# A minibinder against a CopG family transcriptional regulator

The target was a CopG family transcriptional regulator from Thermoprotei.

Target sequence: MSSSKRFIPISEDIVLEAVKIAERDGIPLRDFIERVLSEVVRVMRFRSNVLDVLANADAVEDIRRVSGVLLPSNFVYKLLESVSEEDFKTLVEDVRKIASWYGVLAKVKRGPSVYEFKRVLSLWLPDMNVDVIDLGGRFKVVASSPNQPLRATLIARHVVEELAKSMDLKLSSLEFSKGLVSVVIEGGLIG

Starting minibinder, 86 residues: RRRRRDDDDDDDDRRARRIPAEFVRLAKLIIRAVRRGEDRRAERFIKQILALGDDGAVLNMEVFGSSLLDPDEFRTFRRLRRRALR

The two are predicted to dock like this:
Amino acid sequence: MSSSKRFIPISEDIVLEAVKIAERDGIPLRDFIERVLSEVVRVMRFRSNVLDVLANADAVEDIRRVSGVLLPSNFVYKLLESVSEEDFKTLVEDVRKIASWYGVLAKVKRGPSVYEFKRVLSLWLPDMNVDVIDLGGRFKVVASSPNQPLRATLIARHVVEELAKSMDLKLSSLEFSKGLVSVVIEGGLIG
Amino acid sequence: RRRRRDDDDDDDDRRARRIPAEFVRLAKLIIRAVRRGEDRRAERFIKQILALGDDGAVLNMEVFGSSLLDPDEFRTFRRLRRRALR
Repeated sequence: MSSSKRFIPISEDIVLEAVKIAERDGIPLRDFIERVLSEVVRVMRFRSNVLDVLANADAVEDIRRVSGVLLPSNFVYKLLESVSEEDFKTLVEDVRKIASWYGVLAKVKRGPSVYEFKRVLSLWLPDMNVDVIDLGGRFKVVASSPNQPLRATLIARHVVEELAKSMDLKLSSLEFSKGLVSVVIEGGLIG
Repeated sequence: RRRRRDDDDDDDDRRARRIPAEFVRLAKLIIRAVRRGEDRRAERFIKQILALGDDGAVLNMEVFGSSLLDPDEFRTFRRLRRRALR
């Protein structure tokens, strides 16, 4: 059992990064690699999107770093309906500030591309479906949620706007209605 | 329409909504200095962020540090931040 081994060539750059991580954690490189691969295989027996989840894990942690929480959407919708117009405006400004800081972090860390913007929106607005439409030199980004009430859509539209601006995406238009936020991003973004 | 009132309110709104370009520059310098083991330089850049007098910049310096640095580097950053606060 323990003598059955196979050898697989792996890019040197990847191996060197794995060596740094294994050394930091005080474990042999082979044990680190087998542990990682073993865990991925175990989860993938039951889920087809594990590699996408791993790709998003760091971005989820960044949500937590800006004090984000995961709450049921109907709870949030009811809360938004219960506050005064004055308090709602304050909540909007608070959310804009946090979104602005997150967008700068995302730009610095992963770059200002339309597809990073889609990823960020999907994490910030899990109650919405986010689509990107290539219009030839420009991109239409559409966030939609048929059950989202107007106050929640107003929050979403401000989040979308602040993330686009703080990621230095050239926002040429923004339209919204209940359950729908649509923006157009101009230009050749590095993707 | 609201030009006289807009001057003061616009300045406050502009400052409150915009992330200082100096923050991004200093944050990158801190990250680089920590990675190179240049503790005195990193501490000086941390002090310059603190001197901005912006609560958002102070909070987000920690967020950027925790996100952009590996665990050993972040431990160093937190030590230097504590020293800079004295």

The site was helical. The target's hydrophobic W101, V104, L105 and V108 lay among charged residues, including D62, R65, R96, K97, K109 and E162. The binder met this surface mainly through helices 1 and 3.

All structures and binding changes came from computational modelling of the interface, not from measurement. Each variant was made from, and compared with, the working design, meaning the best one so far.

## K28R, F64Y and P71A

Together, K28R, F64Y and P71A were predicted to diminish binding sharply. The original residues had touched the target's V108, V104/L105 and R24, respectively. The variant could not be placed reliably, so the cause remained open, although a tyrosine hydroxyl can be costly to bury against aliphatic side chains.

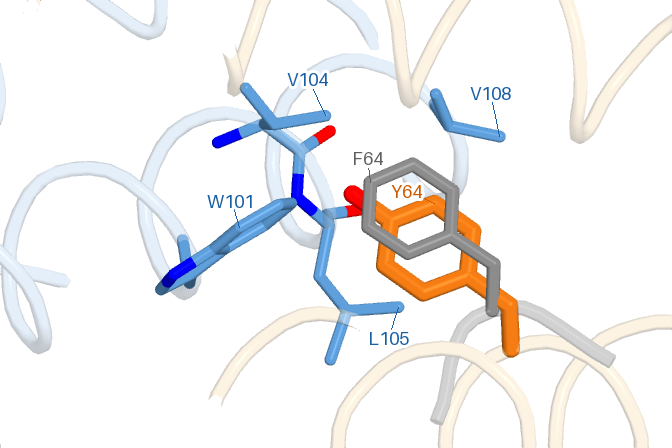
F64Y near target W101, V104, L105 and V108, with the old side chain gray, the new one orange and target residues blue. In every panel, a dashed line is a polar contact in that particular model; the text goes by what most predictions agree on, which may be fewer bonds.

## G56L and A57M

The helix 3 pair G56L and A57M was computed to be highly unfavorable. Both small residues had only grazed the target's W101. Larger ones may have crowded that ring, but no dependable complex emerged to show it.

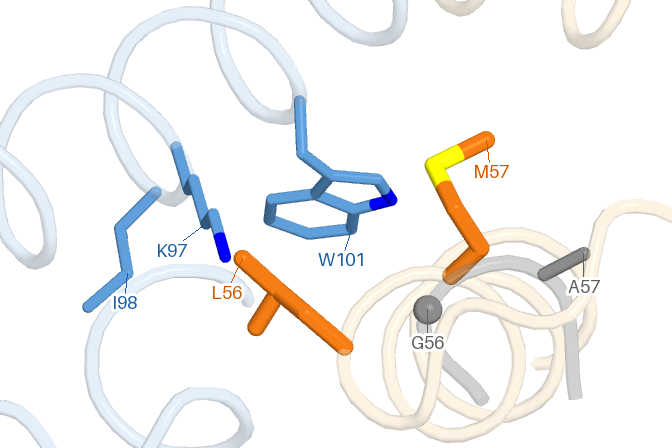
G56L and A57M with target K97, I98 and W101.

## R17Q, S66W and D72W

Combining R17Q, S66W and D72W greatly diminished predicted binding. The mutations removed a positive charge near target R96, a side chain that hydrogen-bonded to target R65, and an acid at the fringe of target R24. Any relief from repulsion was apparently outweighed, and the binding mode became uncertain.

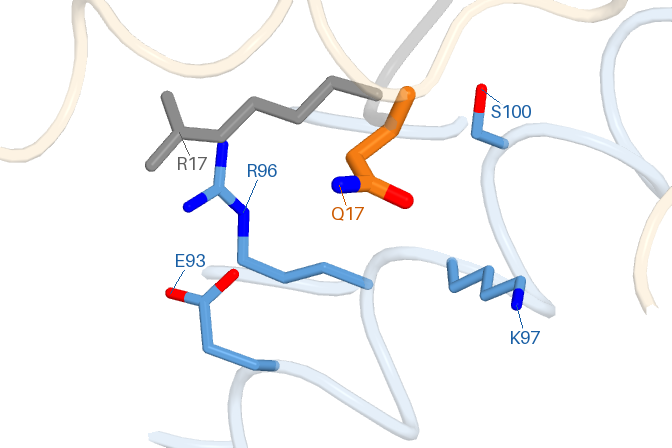
R17Q beside target E93, R96, K97 and S100.

## A16M and F23H

In helix 1, A16M with F23H was computed to be strongly unfavorable. Binder A16 had brushed target K97, while F23 had rested against target W101. The more polar histidine may have suited that ring poorly, though the new geometry was unresolved.

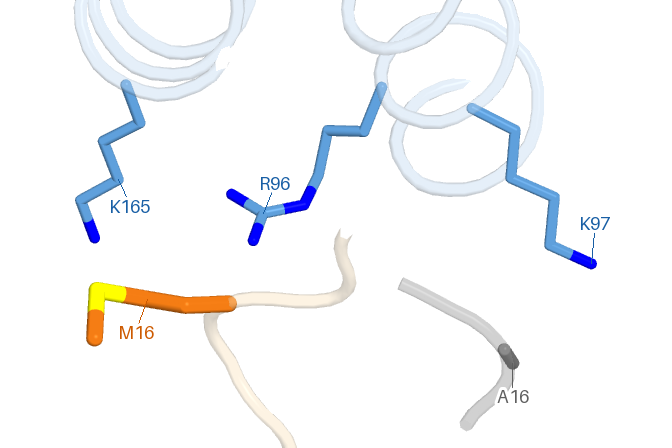
A16M near target R96, K97 and K165, with the variant laid onto the earlier design's pose.

## R17H, I19V and F23M

R17H, I19V and F23M were predicted to diminish binding severely. Binder R17 had sat near target R96, I19 against target S100, W101 and V104, and F23 against W101. Shortening one hydrophobic side chain and removing another's ring plausibly weakened this patch, but there was no trustworthy structure to check.

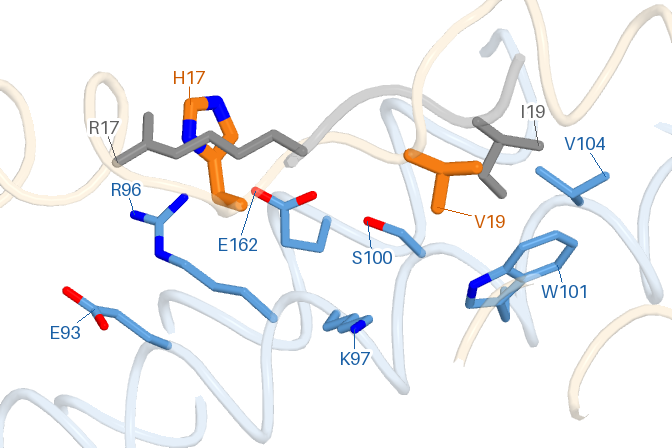
R17H and I19V with target residues including R96, S100, W101 and V104.

## G56D and S66A

G56D and S66A were predicted to boost binding, and this variant became the working design. Where glycine had scarcely reached target W101, D56 lay against both W101 and K97 and formed a salt bridge with the lysine. Binder A66 gave up serine's side-chain hydrogen bond to target R65 but kept the backbone one, and binder R17 no longer approached target R96. An acid probably suited this basic rim, although neither mutation was tested alone.

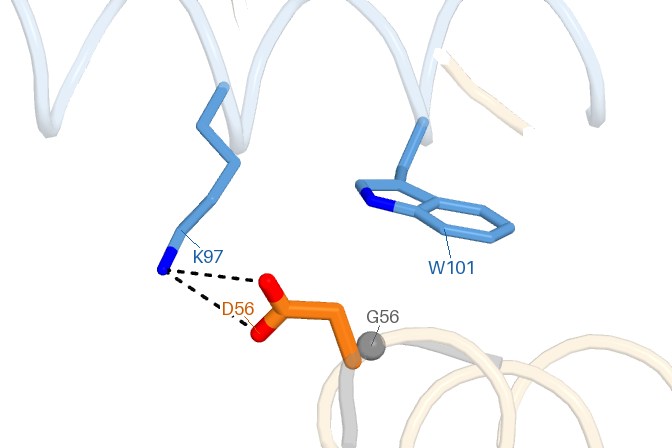
G56D alongside target K97 and W101.

## A16F, P20L and V24G

The set A16F, P20L and V24G was computed to be favorable and was carried forward. Alanine and proline had offered little contact, whereas F16 covered target K97, S100 and W101, and L20 covered target S100, W101 and V104. Binder position 24 remained marginal to target V104 and V108. Broader hydrophobic burial was a likely contributor.

Elsewhere, binder D13 and R17 gained salt bridges to target R96 and E162, respectively, though R17 again neared R96. Binder I19 lost its packing against target V104, as did D56 against target K97.

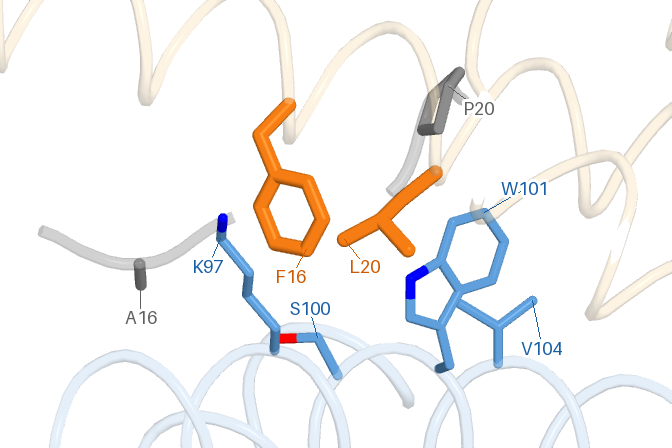
A16F and P20L with target K97, S100, W101 and V104, the old binder laid onto the new pose.

## R17H, I19L and A66D

With R17H, I19L and A66D, predicted binding was essentially unchanged, and the working design stood. Binder H17 avoided repulsion from target R96 and K165 but traded the E162 salt bridge for a hydrogen bond. L19 settled against target W101, and D66 formed a salt bridge with target R65. These gains may have been offset by the lost bridge and by binder D13 approaching the target's acidic E162.

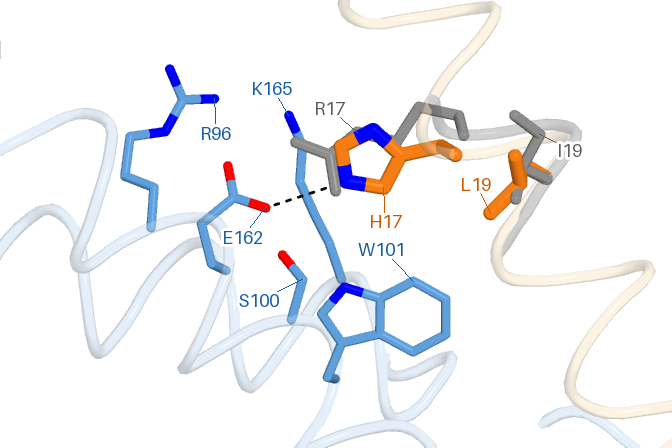
R17H and I19L among target R96, S100, W101, E162 and K165.

## R17Y, L20F and A57V

Introducing R17Y, L20F and A57V was computed to be very unfavorable. Binder Y17 replaced the salt bridge to target E162 with a hydrogen bond and packing, while F20 reached the same target residues as leucine. V57 lost alanine's contact with target W101, perhaps because a branched side chain fitted poorly there. These differences did not clearly account for so large a decline.

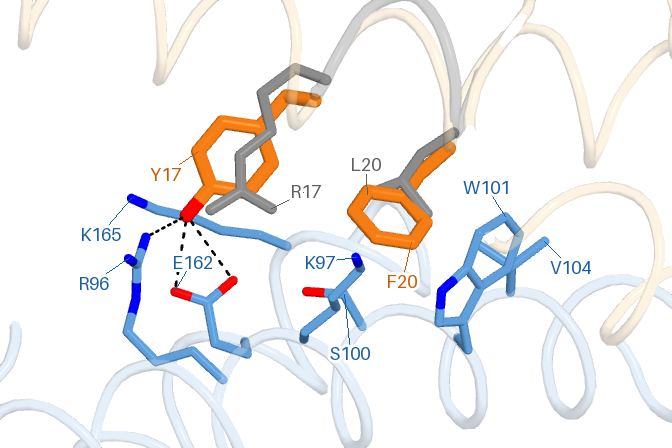
R17Y and L20F with target residues including S100, W101, V104, E162 and K165.

## F23I, D56V and A66R

F23I, D56V and A66R steeply diminished modelled binding. Binder F23 and D56 had both leaned on target W101, and A66 had skimmed target R65. No reliable arrangement was found, but removing an acid and adding arginine beside a basic surface could have compounded the loss of the aromatic ring.

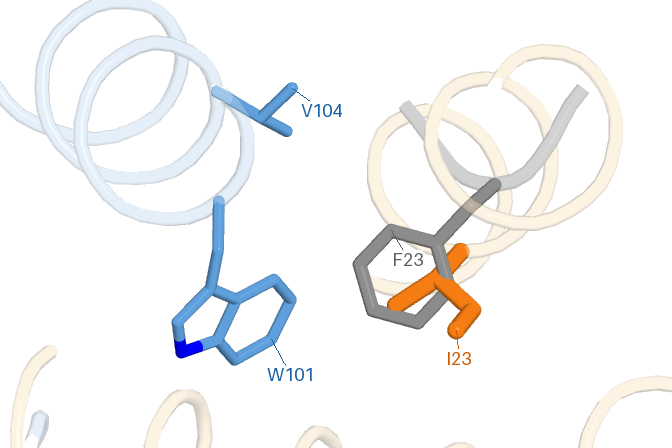
F23I next to target W101 and V104.

## F16W, V63A and F64M

The variant carrying F16W, V63A and F64M was computed to be unfavorable. Despite its size, binder W16 lost contact with target W101, while A63 still met target R65. M64 only brushed target L105, where phenylalanine had engaged both V104 and L105. Binder S67 and L68 also lost their packing against L105, suggesting that this end of helix 3 had loosened.

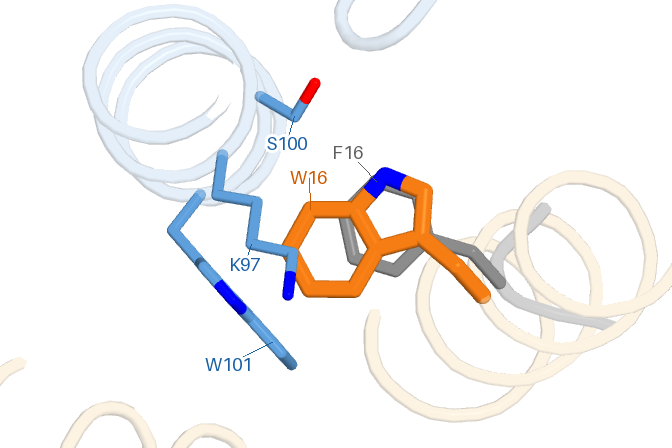
F16W beside target K97, S100 and W101.

## F23I, N60D and F64K

Jointly, F23I, N60D and F64K were predicted to diminish binding drastically. Binder F23 and N60 had contacted target W101, and F64 had covered target V104 and L105. Burying new charges there would probably carry a desolvation cost, although the variant's placement was too uncertain to confirm this.

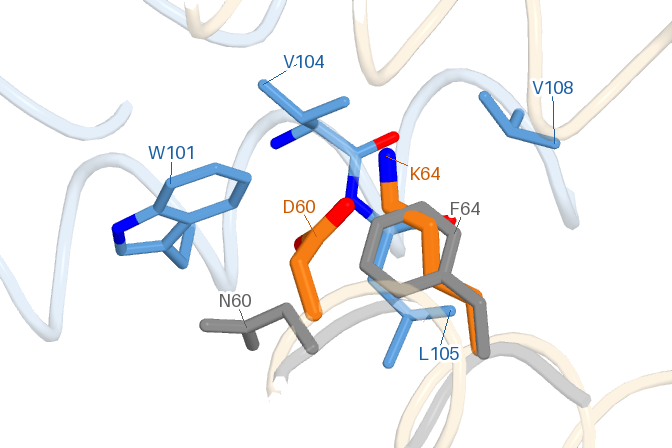
F64K and N60D near target W101, V104, L105 and V108, with the variant overlaid on the earlier design's pose.

## R17A, N60S and F64L

The substitutions R17A, N60S and F64L were computed to be strongly unfavorable. Binder S60 still touched target W101, and L64 met target L105 and V108 instead of V104 and L105. The salt bridges to target E162 and R96 disappeared, along with binder S67's packing against target R65 and L105. The penalty may therefore have been spread across the interface.

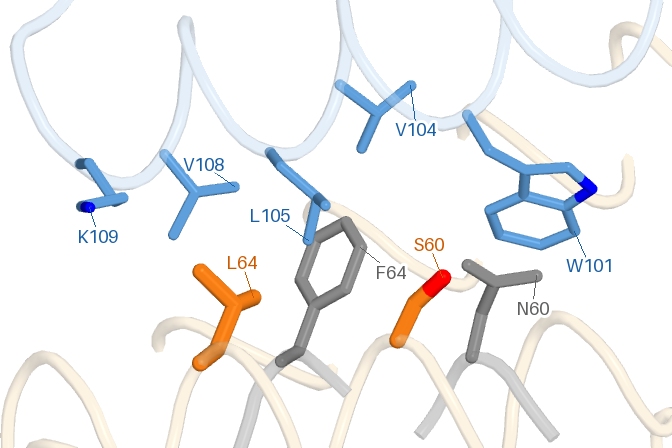
F64L and N60S with target W101, V104, L105, V108 and K109.

## F16E, L20F and S67R

F16E, L20F and S67R greatly diminished predicted binding, leaving no well-defined complex. Binder F16 and L20 had covered the surface around target W101, and S67 had hydrogen-bonded to target D62 and K109. Glutamate was presumably a poor substitute for a ring, and arginine may have been too large and too positive near target R65 and K109.

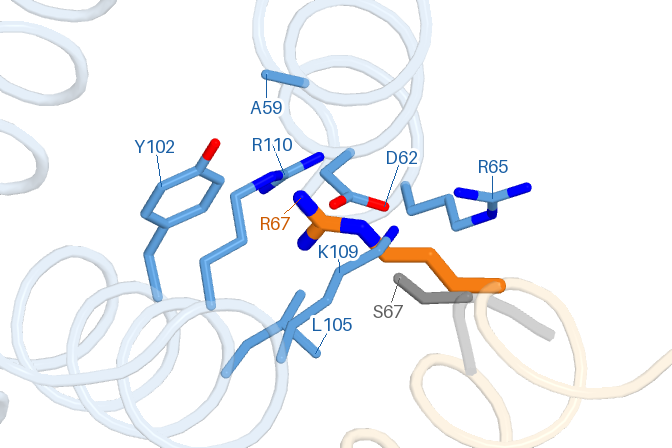
S67R near target residues including D62, R65, L105 and K109, with the variant superimposed on the earlier design's pose.

## K28R, N60M and V63P

In combination, K28R, N60M and V63P were predicted to boost binding, and all were retained. The positions kept their respective target partners, V108, W101 and R65, while R28 also came near the target's like-charged K107. The contacts alone did not explain the gain, though methionine may have offered W101 a better nonpolar surface than asparagine, aspartate or serine. K28R had also appeared in a highly unfavorable variant, so its own effect remained unknown.

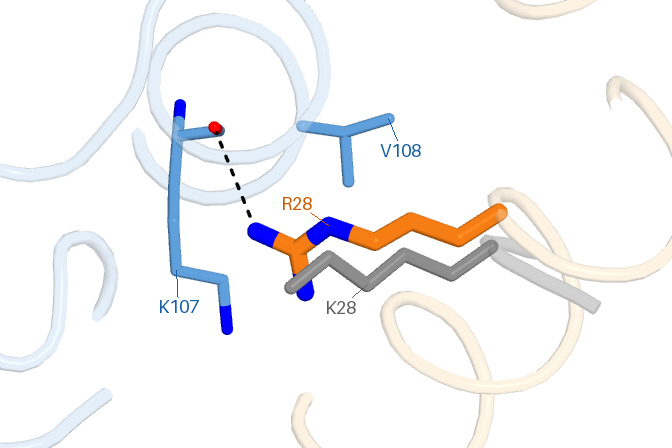
K28R with target K107 and V108.

## The final design

The best design overall carried A16F, P20L, V24G, K28R, G56D, N60M, V63P and S66A, and was computed to be far more favorable than the start.

Final sequence: RRRRRDDDDDDDDRRFRRILAEFGRLARLIIRAVRRGEDRRAERFIKQILALGDDDAVLMMEPFGASLLDPDEFRTFRRLRRRALR

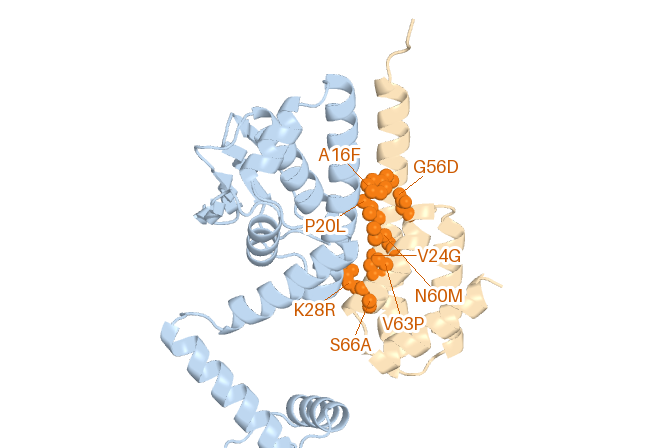
The whole final complex, with the target pale blue, the binder pale orange and side chains that differ from the start as orange spheres.

## What the target wanted from a binder

The predictions favored hydrophobic coverage of the target helix bearing W101, V104, L105 and V108. The binder supplied it with phenylalanines at 16, 23 and 64, leucines at 20 and 68, methionine at 60 and a small alanine at 57. Around this patch, the favored binder residues were polar: a compact S67 hydrogen-bonding to target D62 and K109, an aspartate at 56 beside target W101, and D13, R17 and D70 pairing with target R96, E162 and K20, respectively.

The predictions argued against replacing binder F23 or F64, enlarging A57, exchanging L20 for phenylalanine, or placing charges at binder positions 16, 60, 64 or 67. Every variant that did so fared worse, although each also carried other mutations that could have shared the blame.